# Mutating an antibody against the ZAP-70 SH2 domain

The target is the SH2 domain of human tyrosine-protein kinase ZAP-70: FFYGSISRAEAEEHLKLAGMADGLFLLRQCLRSLGGYVLSLVHDVRFHHFPIERQLNGTYAIAGGKAHCGPAELCEFYSRDPDGLPCNLRKPC

The starting antibody Fv, with heavy (HC) and light (LC) chains each numbered sequentially: VH: QVQLVQSGAEVKKPGASVKVSCKAFGYTFTEGRMHWVRQAPGQGLEWVGWINPKFGVTNYAQKFQGRVTMTRDTSISTAYMELSRLRSDDTAVYYCARLIYRPKEEMIWGQGTMVTVSS VL: DIQMTQSPSSVSASVGDRVTIACRASESIRNYLNWYQQRPGKAPQLLIYAASNLASGVPSRFSGSGSGTDFTLTINSLQPEDFATYYCQQDYSEAWTFGGGTKLEIK

The predicted pose of the binder on its target:
């Protein structure tokens, strides 16, 4: 589900082609922040993009969300618990 | 200062409904979920459910499915929990609670709302 | 649902004592385990998150350990203000569950 350094528009195109089901997601590198990521998620036939910031202590978090040891652990958590997301992660793009 | 202020105590008869409010101060209301937790007198803590104020999405403990409704009004930064078809074992203090994750995790609790269900 | 079992249900100890409280999950919750302190008549307060991290403002005499299914809260050098009930809680899943509580009484 990791798509590297794709843009927001490219991420949305991948999600469209994959069917726009609730919980469809991908992970990509944040183009504007070193070591950051973006979680792109479909819910209610809409795109949601959540920047994942790397903290000074080396953990990763979405704004207002729980800190995780890495982007893979972050995605595994949100597959079980949406927390501040509109739905849980269900299907990798 | 982050604060959650709940509506006042309620006395209800079996079969009635109660709606408890929780007004948020000092933070962006739509960031993070609002949880509801209850505690019967002399008993432990019991999770009722959560609402995501940004999206209106909810999740309820199975025990309360079909009897609880959580809503919010983002214009006044207020969450609501309504419990219907009340019975005597619903007598409890009802808390709203919000988890703040950074810089360290902190849980902000409302002061609690006593709901008494008696004939 | 993930069931949380605390032991003991109550404990009596003296100021200065070391007290341990156990919590067991019915399935692995990795380190997604929190501890709360509740004084009589007050809302609970978070003590420990992610099994071992101190919450804001919590004294260093509190510590947490464990992972998977077995967890421990330790209070070193018990103080009079530590008289309270303690709860474990899992947030591994979106449906929170709490342990039954441990009432700490000071002799």
């Amino acid at each position: 589900f990791f798509y590297g350094s794709i843009s927001r528009a490219e991420a949305e195109e991948h999600l469209k082609l994959a069917g726009m089901a609730d919980g469809l997601f991908l992970l990509r590198q944040c183009l504007r922040s070193l070591g950051g990521y973006v979680l792109s998620l479909v819910h209610d036939v809409r795109f949601h993009h959540f920047p994942i910031e790397r903290q000074l202590n080396g953990t990763y978090a979405i704004a207002g969300g729980k800190a995780h040891c890495g982007p893979a652990e972050l995605c595994e958590f949100y597959s079980r618990d949406p927390d501040g997301l509109p739905c849980n992660l269900r299907k990798p793009c | 200062q982050v604060q959650l202020v709940q509506s006042g105590a309620e006395v209800k008869k079996p079969g009635a409904s109660v709606k408890v409010s929780c007004k948020a101060f000092g933070y962006t209301f739509t960031e993070g979920r609002m949880h509801w937790v209850r505690q019967a007198p002399g008993q432990g803590l019991e999770w009722v459910g959560w609402i995501n104020p940004k999206f209106g999405v909810t999740n309820y403990a199975q025990k309360f499915q079909g009897r609880v409704t959580m809503t919010r009004d983002t214009s006044i930064s207020t969450a609501y929990m309504e419990l219907s078809r009340l019975r005597s074992d619903d007598t409890a203090v009802y808390y709203c609670a919000r988890l703040i994750y950074r810089p360290k995790e902190e849980m902000i609790w409302g002061q609690g709302t006593m709901v008494t269900v008696s004939s | 649902d993930i069931q949380m079992t605390q032991s003991p249900s109550s404990v009596s100890a003296s100021v200065g004592d070391r007290v341990t409280i156990a919590c067991r999950a019915s399935e692995s919750i990795r380190n997604y385990l929190n501890w709360y302190q509740q004084r009589p008549g007050k809302a609970p307060q978070l003590l420990i998150y992610a099994a071992s991290n101190l919450a804001s403002g919590v004294p260093s005499r509190f510590s947490g350990s464990g992972s998977g299914t077995d967890f421990t809260l330790t209070i070193n050098s018990l103080q009079p203000e530590d008289f309270a009930t303690y709860y474990c809680q899992q947030d591994y899943s979106e449906a929170w569950t709490f342990g039954g509580g441990t009432k700490l009484e000071i002799k």

All structures and outcomes here are a model's predictions, unverified by experiment.

1. Q: What does HC Arg102 to Asp do in CDR-H3? A: It is predicted to impair binding severely. Arginine hydrogen-bonds to the backbone of target Ile62 and Gly65, whereas the mutant cannot be placed reliably. A short, acidic side chain probably cannot replace a long hydrogen-bond donor.

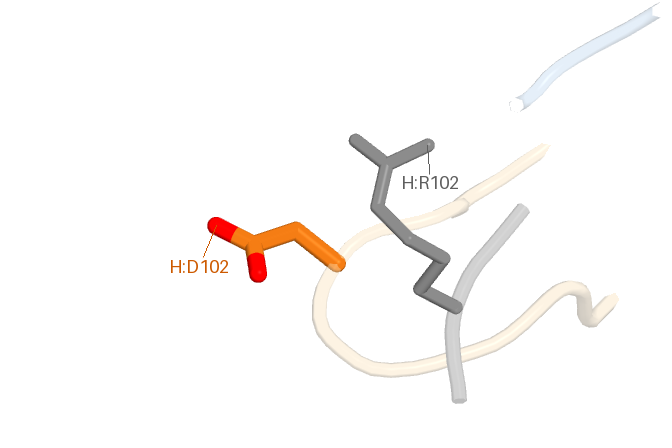
HC Arg102 to Asp, with the old side chain gray and the new orange; target residues, otherwise blue, are too distant to draw. In every panel, a dashed line is a polar contact in that particular model; only those that persist from model to model count as bonds in the text.

2. Q: What about HC Arg102 to Glu? A: This candidate scores far below the starting design, and its binding mode is uncertain. Glutamate reaches farther than aspartate but still cannot donate hydrogen bonds to backbone carbonyls, a likely shortcoming here.

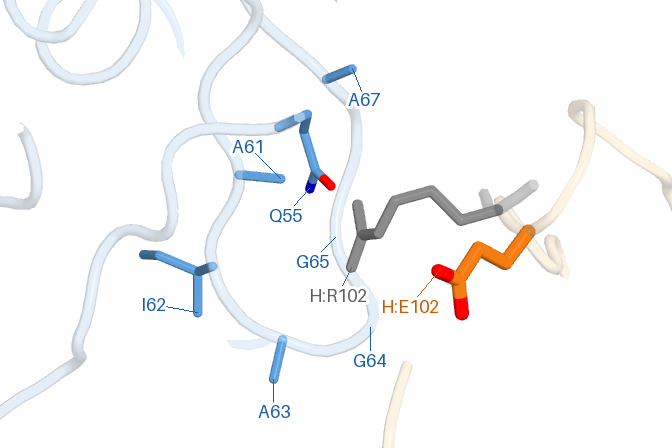
HC Arg102 to Glu, with target Ile62, Gly64 and Gly65.

3. Q: How does HC Arg102 to Thr fare? A: It ranks far worse than the start, again without a dependable placement. Threonine is neutral, so negative charge alone cannot explain these losses. Arginine's reach, donor groups or positive charge seem to matter.

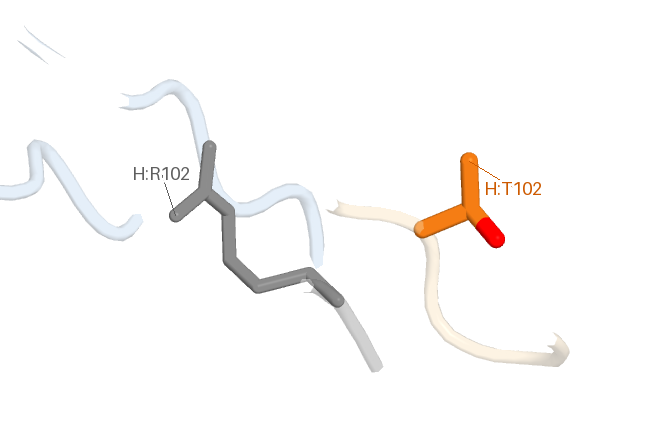
HC Arg102 to Thr, with no target residue near enough to show.

4. Q: What happens next door with HC Tyr101 to Arg? A: The mutation is predicted to be very damaging. Tyrosine lies against target Gly64, Gly65, Lys66 and Asp83 and hydrogen-bonds to that aspartate. Arginine could in principle pair with the acid, yet no convincing complex emerges, suggesting that the flat ring matters.

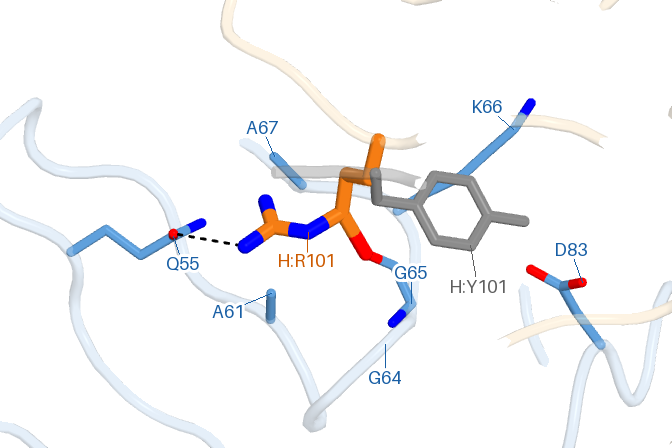
HC Tyr101 to Arg, with target Gly64, Gly65, Lys66 and Asp83.

5. Q: How does LC Tyr92 to Gln, in CDR-L3, compare? A: It is far inferior to the start by the score. Tyrosine rests against target Arg80 and bonds to it through its own backbone. Glutamine retains that backbone but leaves the docking uncertain, so the loss probably lies in the aromatic surface.

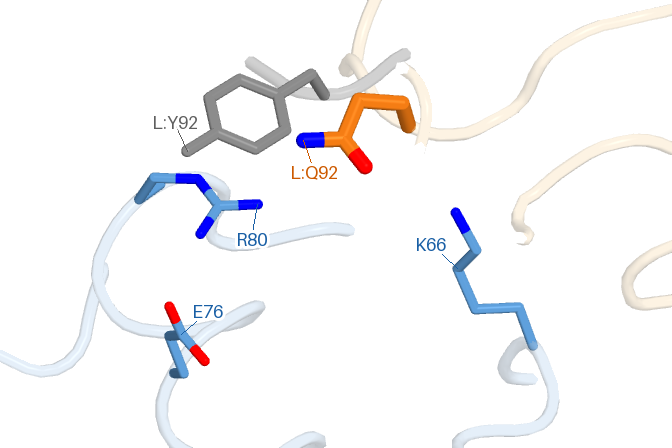
LC Tyr92 to Gln, with target Lys66, Glu76 and Arg80.

6. Q: What comes of pairing HC Glu31 to Gln with HC Glu105 to Tyr? A: The pair scores far below the start and has no trustworthy placement. HC Glu31, in CDR-H1, has no lasting contact, while HC Glu105, in CDR-H3, forms a salt bridge with target Lys66. Losing that bridge is a plausible cause, though this candidate cannot separate the mutations.

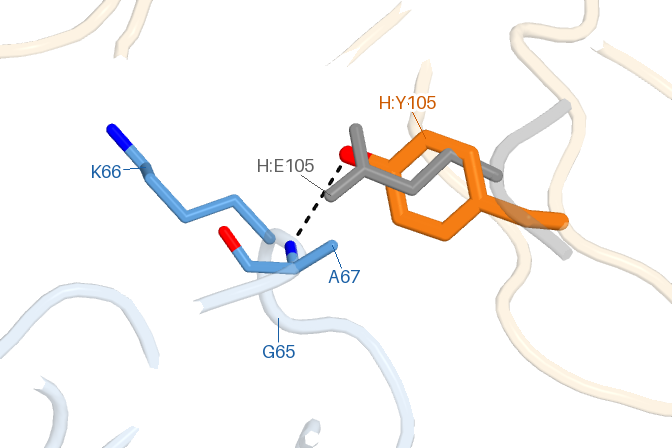
HC Glu105 to Tyr, with target Gly65, Lys66 and Ala67.

7. Q: And HC Arg33 to Lys together with HC Tyr101 to Arg? A: The combination ranks far worse than the start, with the complex unresolved. HC Arg33, in CDR-H1, forms salt bridges with target Asp81 and Asp83. Replacing the tyrosine is already very costly alone, so lysine's share is unclear.

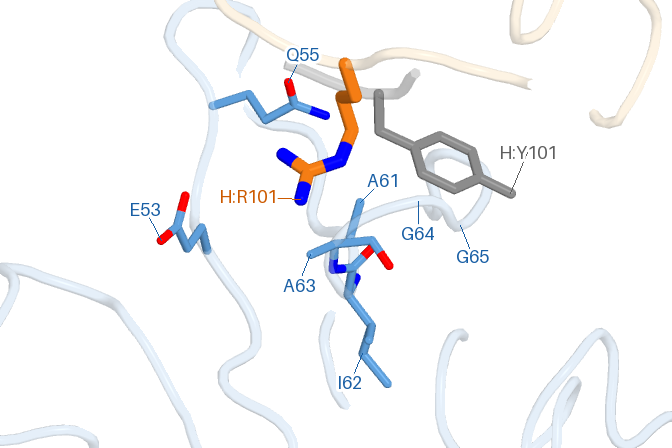
HC Tyr101 to Arg, with target Ile62, Gly64 and Gly65.

8. Q: What does LC Ser93 to Asn do in CDR-L3? A: It is predicted to improve binding greatly and becomes the running best. Both residues only graze target Arg80 and Asp81. Elsewhere, LC Glu94 no longer holds its charge near target Asp81, while LC Asp91 loses its salt bridge with target Lys66. Shedding a repulsion along with an attraction does not clearly explain so large a gain.

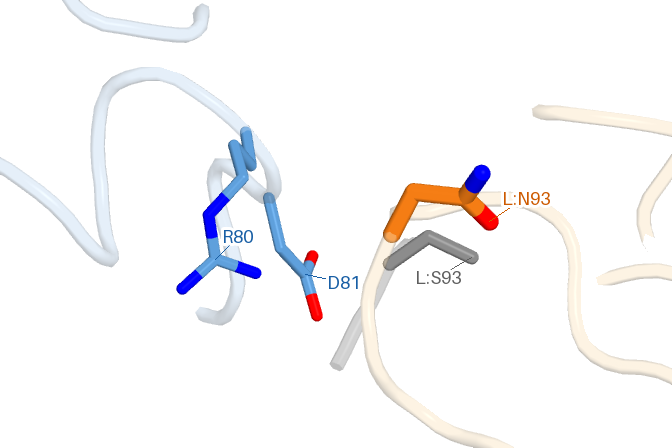
LC Ser93 to Asn, with target Arg80 and Asp81.

9. Q: How does HC Arg102 to Thr fare on this new background? A: It scores far below the running best. Arginine's bond to the backbone of target Gly65 gives way to threonine resting against target Gln55, and the antibody shifts. Despite some new contacts, HC Trp50 leaves target Pro82, and HC Asn52 trades backbone bonds at target Gly84 and Leu85 for one at Asp83. Arginine appears to help hold the whole arrangement in place.

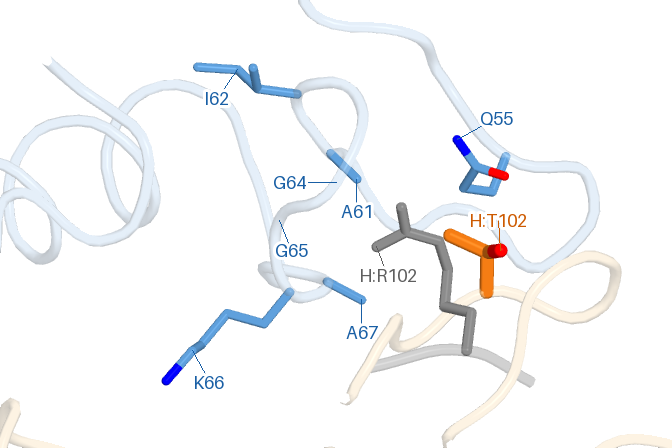
HC Arg102 to Thr, with target Gln55, Ile62 and Gly65.

10. Q: What follows from LC Arg30 to Lys plus LC Tyr92 to Asp? A: Together they are predicted to impair binding sharply. LC Arg30, in CDR-L1, pairs with target Glu76, and the tyrosine lies against target Arg80; the mutant has no reliable docking. Losing the ring would fit candidate 5, but either mutation could contribute.

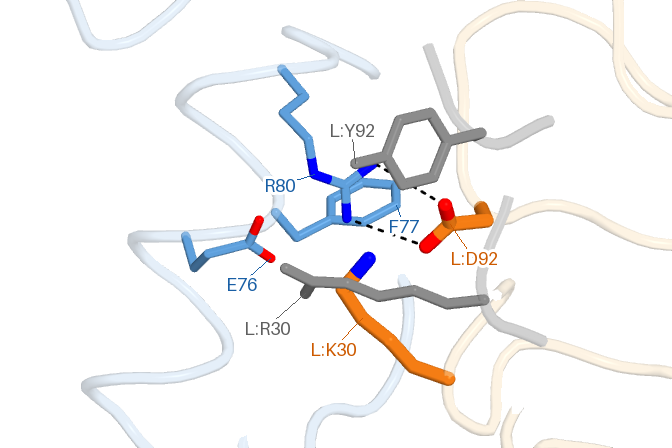
LC Arg30 to Lys and LC Tyr92 to Asp, with target Glu76, Phe77 and Arg80.

11. Q: What about LC Asn93 to His? A: It ranks about level with the running best, so asparagine stays. Histidine sits more fully against target Arg80, HC Tyr101 gains contact with target Gly64, and both charge interactions lost in candidate 8 return. Their disappearance is therefore unlikely to explain that earlier gain by itself.

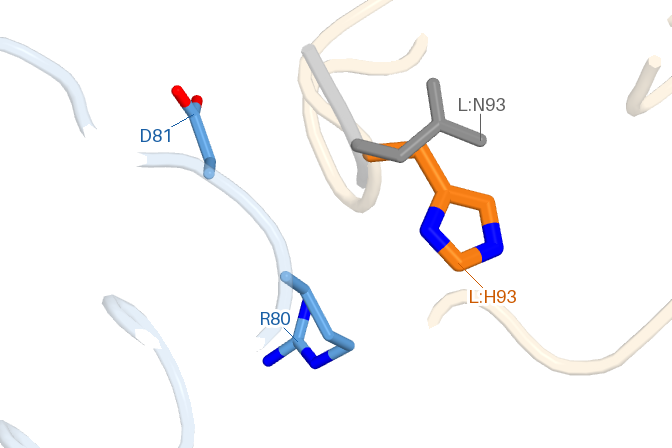
LC Asn93 to His, with target Arg80 and Asp81.

12. Q: How does HC Leu99 to Lys, in CDR-H3, compare? A: It scores slightly above the running best and is carried forward. A hydrophobic side chain becomes a charged one, but neither touches the target consistently, so the contacts leave this small gain unexplained.

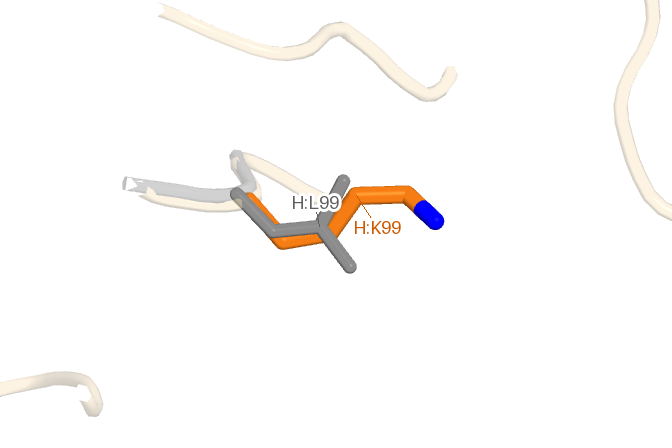
HC Leu99 to Lys, with no target residue near enough to show.

13. Q: What does HC Glu31 to Gln do alone? A: It is predicted to be tolerated, with essentially no change, and is not kept. The neutral amide settles against target Gly64, where the acid has no regular contact, and HC Arg33 gains a bond to the backbone of target Asp83. Neither brings an evident benefit.

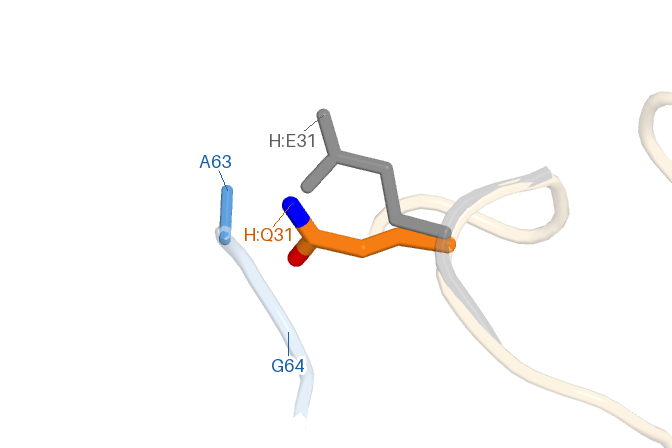
HC Glu31 to Gln, with target Ala63 and Gly64.

14. Q: What happens with HC Asn52 to His in CDR-H2? A: The candidate ranks worse than the running best. Asparagine hydrogen-bonds to the backbone of target Gly84 and Leu85. Histidine keeps the first bond and leans on the glycine, but loses the second. New polar contacts elsewhere do not compensate, suggesting that the compact amide fits this loop better.

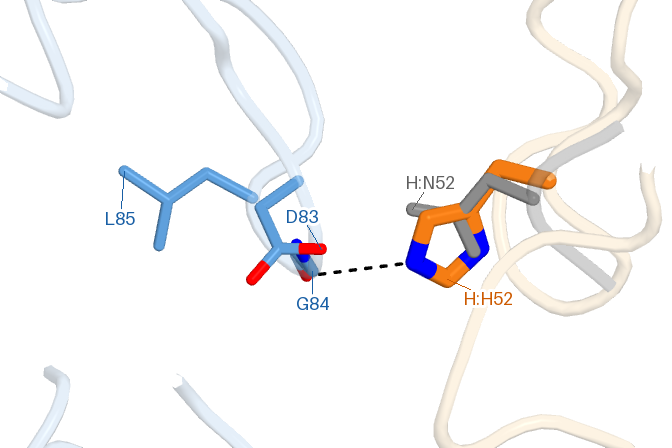
HC Asn52 to His, with target Asp83, Gly84 and Leu85.

15. Q: What comes of HC Glu31 to Gln with HC Gly56 to Asn, in CDR-H2? A: The pair is predicted to be advantageous, and both join the running best. Neither position holds a persistent target contact before or after. HC Arg33 regains its bond to the backbone of target Asp83, but does so in candidate 13 without benefit. That comparison points to HC Asn56, alone or in combination, for reasons the contacts do not reveal.

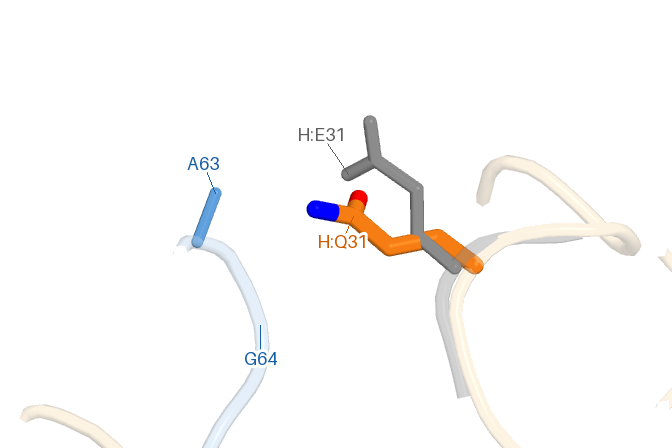
HC Glu31 to Gln, with target Ala63 and Gly64.

16. Q: How does LC Glu94 to Pro, in CDR-L3, fare? A: It scores about the same as the running best, and glutamate stays. Proline lacks a backbone NH and loses the main-chain bond with target Arg80, while HC Arg33 loses its bond to the target backbone. Contact with target Asp81 and Pro82 survives and may be what counts here.

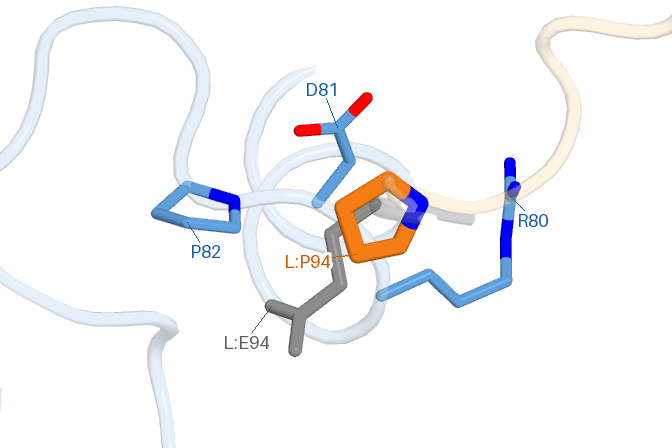
LC Glu94 to Pro, with target Arg80, Asp81 and Pro82.

17. Q: What does HC Arg33 to Lys do alone? A: By the score, it is inferior to the running best. Lysine keeps the salt bridge with target Asp81 and still touches Asp83, but loses both the bridge and the backbone bond there. Arginine's broad guanidinium group seems better able to engage both acids.

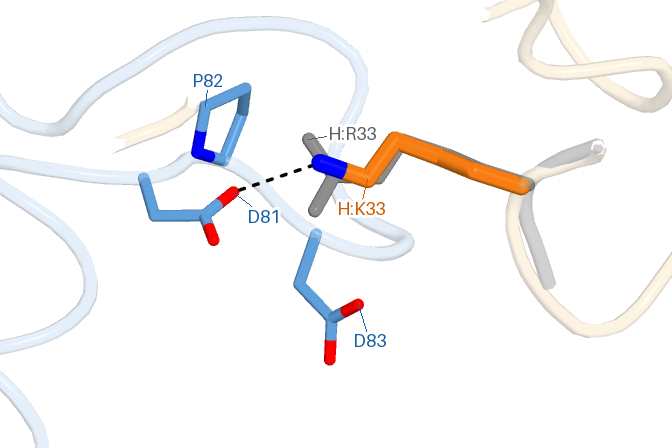
HC Arg33 to Lys, with target Asp81, Pro82 and Asp83.

The best design overall is candidate 15, which ranks far better than the start and has a confidently modelled interface. It carries LC Ser93 to Asn, HC Leu99 to Lys, HC Glu31 to Gln and HC Gly56 to Asn.

Its sequence: VH: QVQLVQSGAEVKKPGASVKVSCKAFGYTFTQGRMHWVRQAPGQGLEWVGWINPKFNVTNYAQKFQGRVTMTRDTSISTAYMELSRLRSDDTAVYYCARKIYRPKEEMIWGQGTMVTVSS VL: DIQMTQSPSSVSASVGDRVTIACRASESIRNYLNWYQQRPGKAPQLLIYAASNLASGVPSRFSGSGSGTDFTLTINSLQPEDFATYYCQQDYNEAWTFGGGTKLEIK

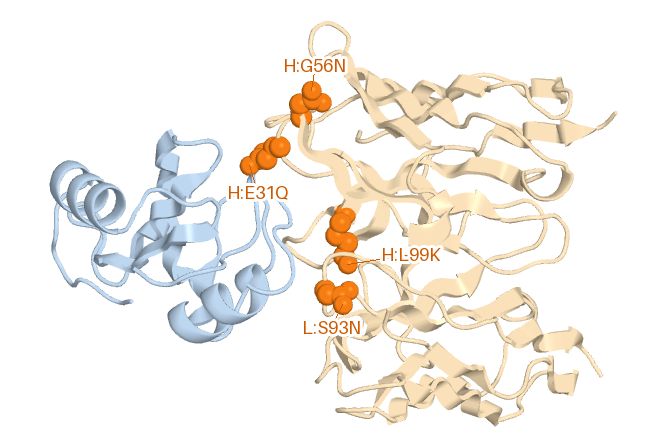
The final complex, with the target pale blue, the antibody pale orange and mutated side chains as orange spheres.

So what does this target want? Along its Gly65 and Lys66 loop, the predictions favor an aromatic ring with a hydroxyl at HC Tyr101 and a long, positive hydrogen-bond donor at HC Arg102. Along its Arg80 to Pro86 loop, they favor HC Arg33 for the aspartates, a compact amide at HC Asn52 for the backbone, and a ring at LC Tyr92 against target Arg80. Asparagine or histidine is preferred to serine at LC position 93.

Salt bridges from HC Glu105 and LC Arg30 and aromatic contacts from HC Trp50, HC Phe55 and LC Tyr32 round out the modelled interface, though none is tested alone. HC position 31 and LC position 94 allow some change, and positions with little direct contact are worth exploring. The predictions argue against acids or threonine at HC position 102, removing the rings of HC Tyr101 or LC Tyr92, histidine at HC position 52, and treating lysine as a substitute for HC Arg33.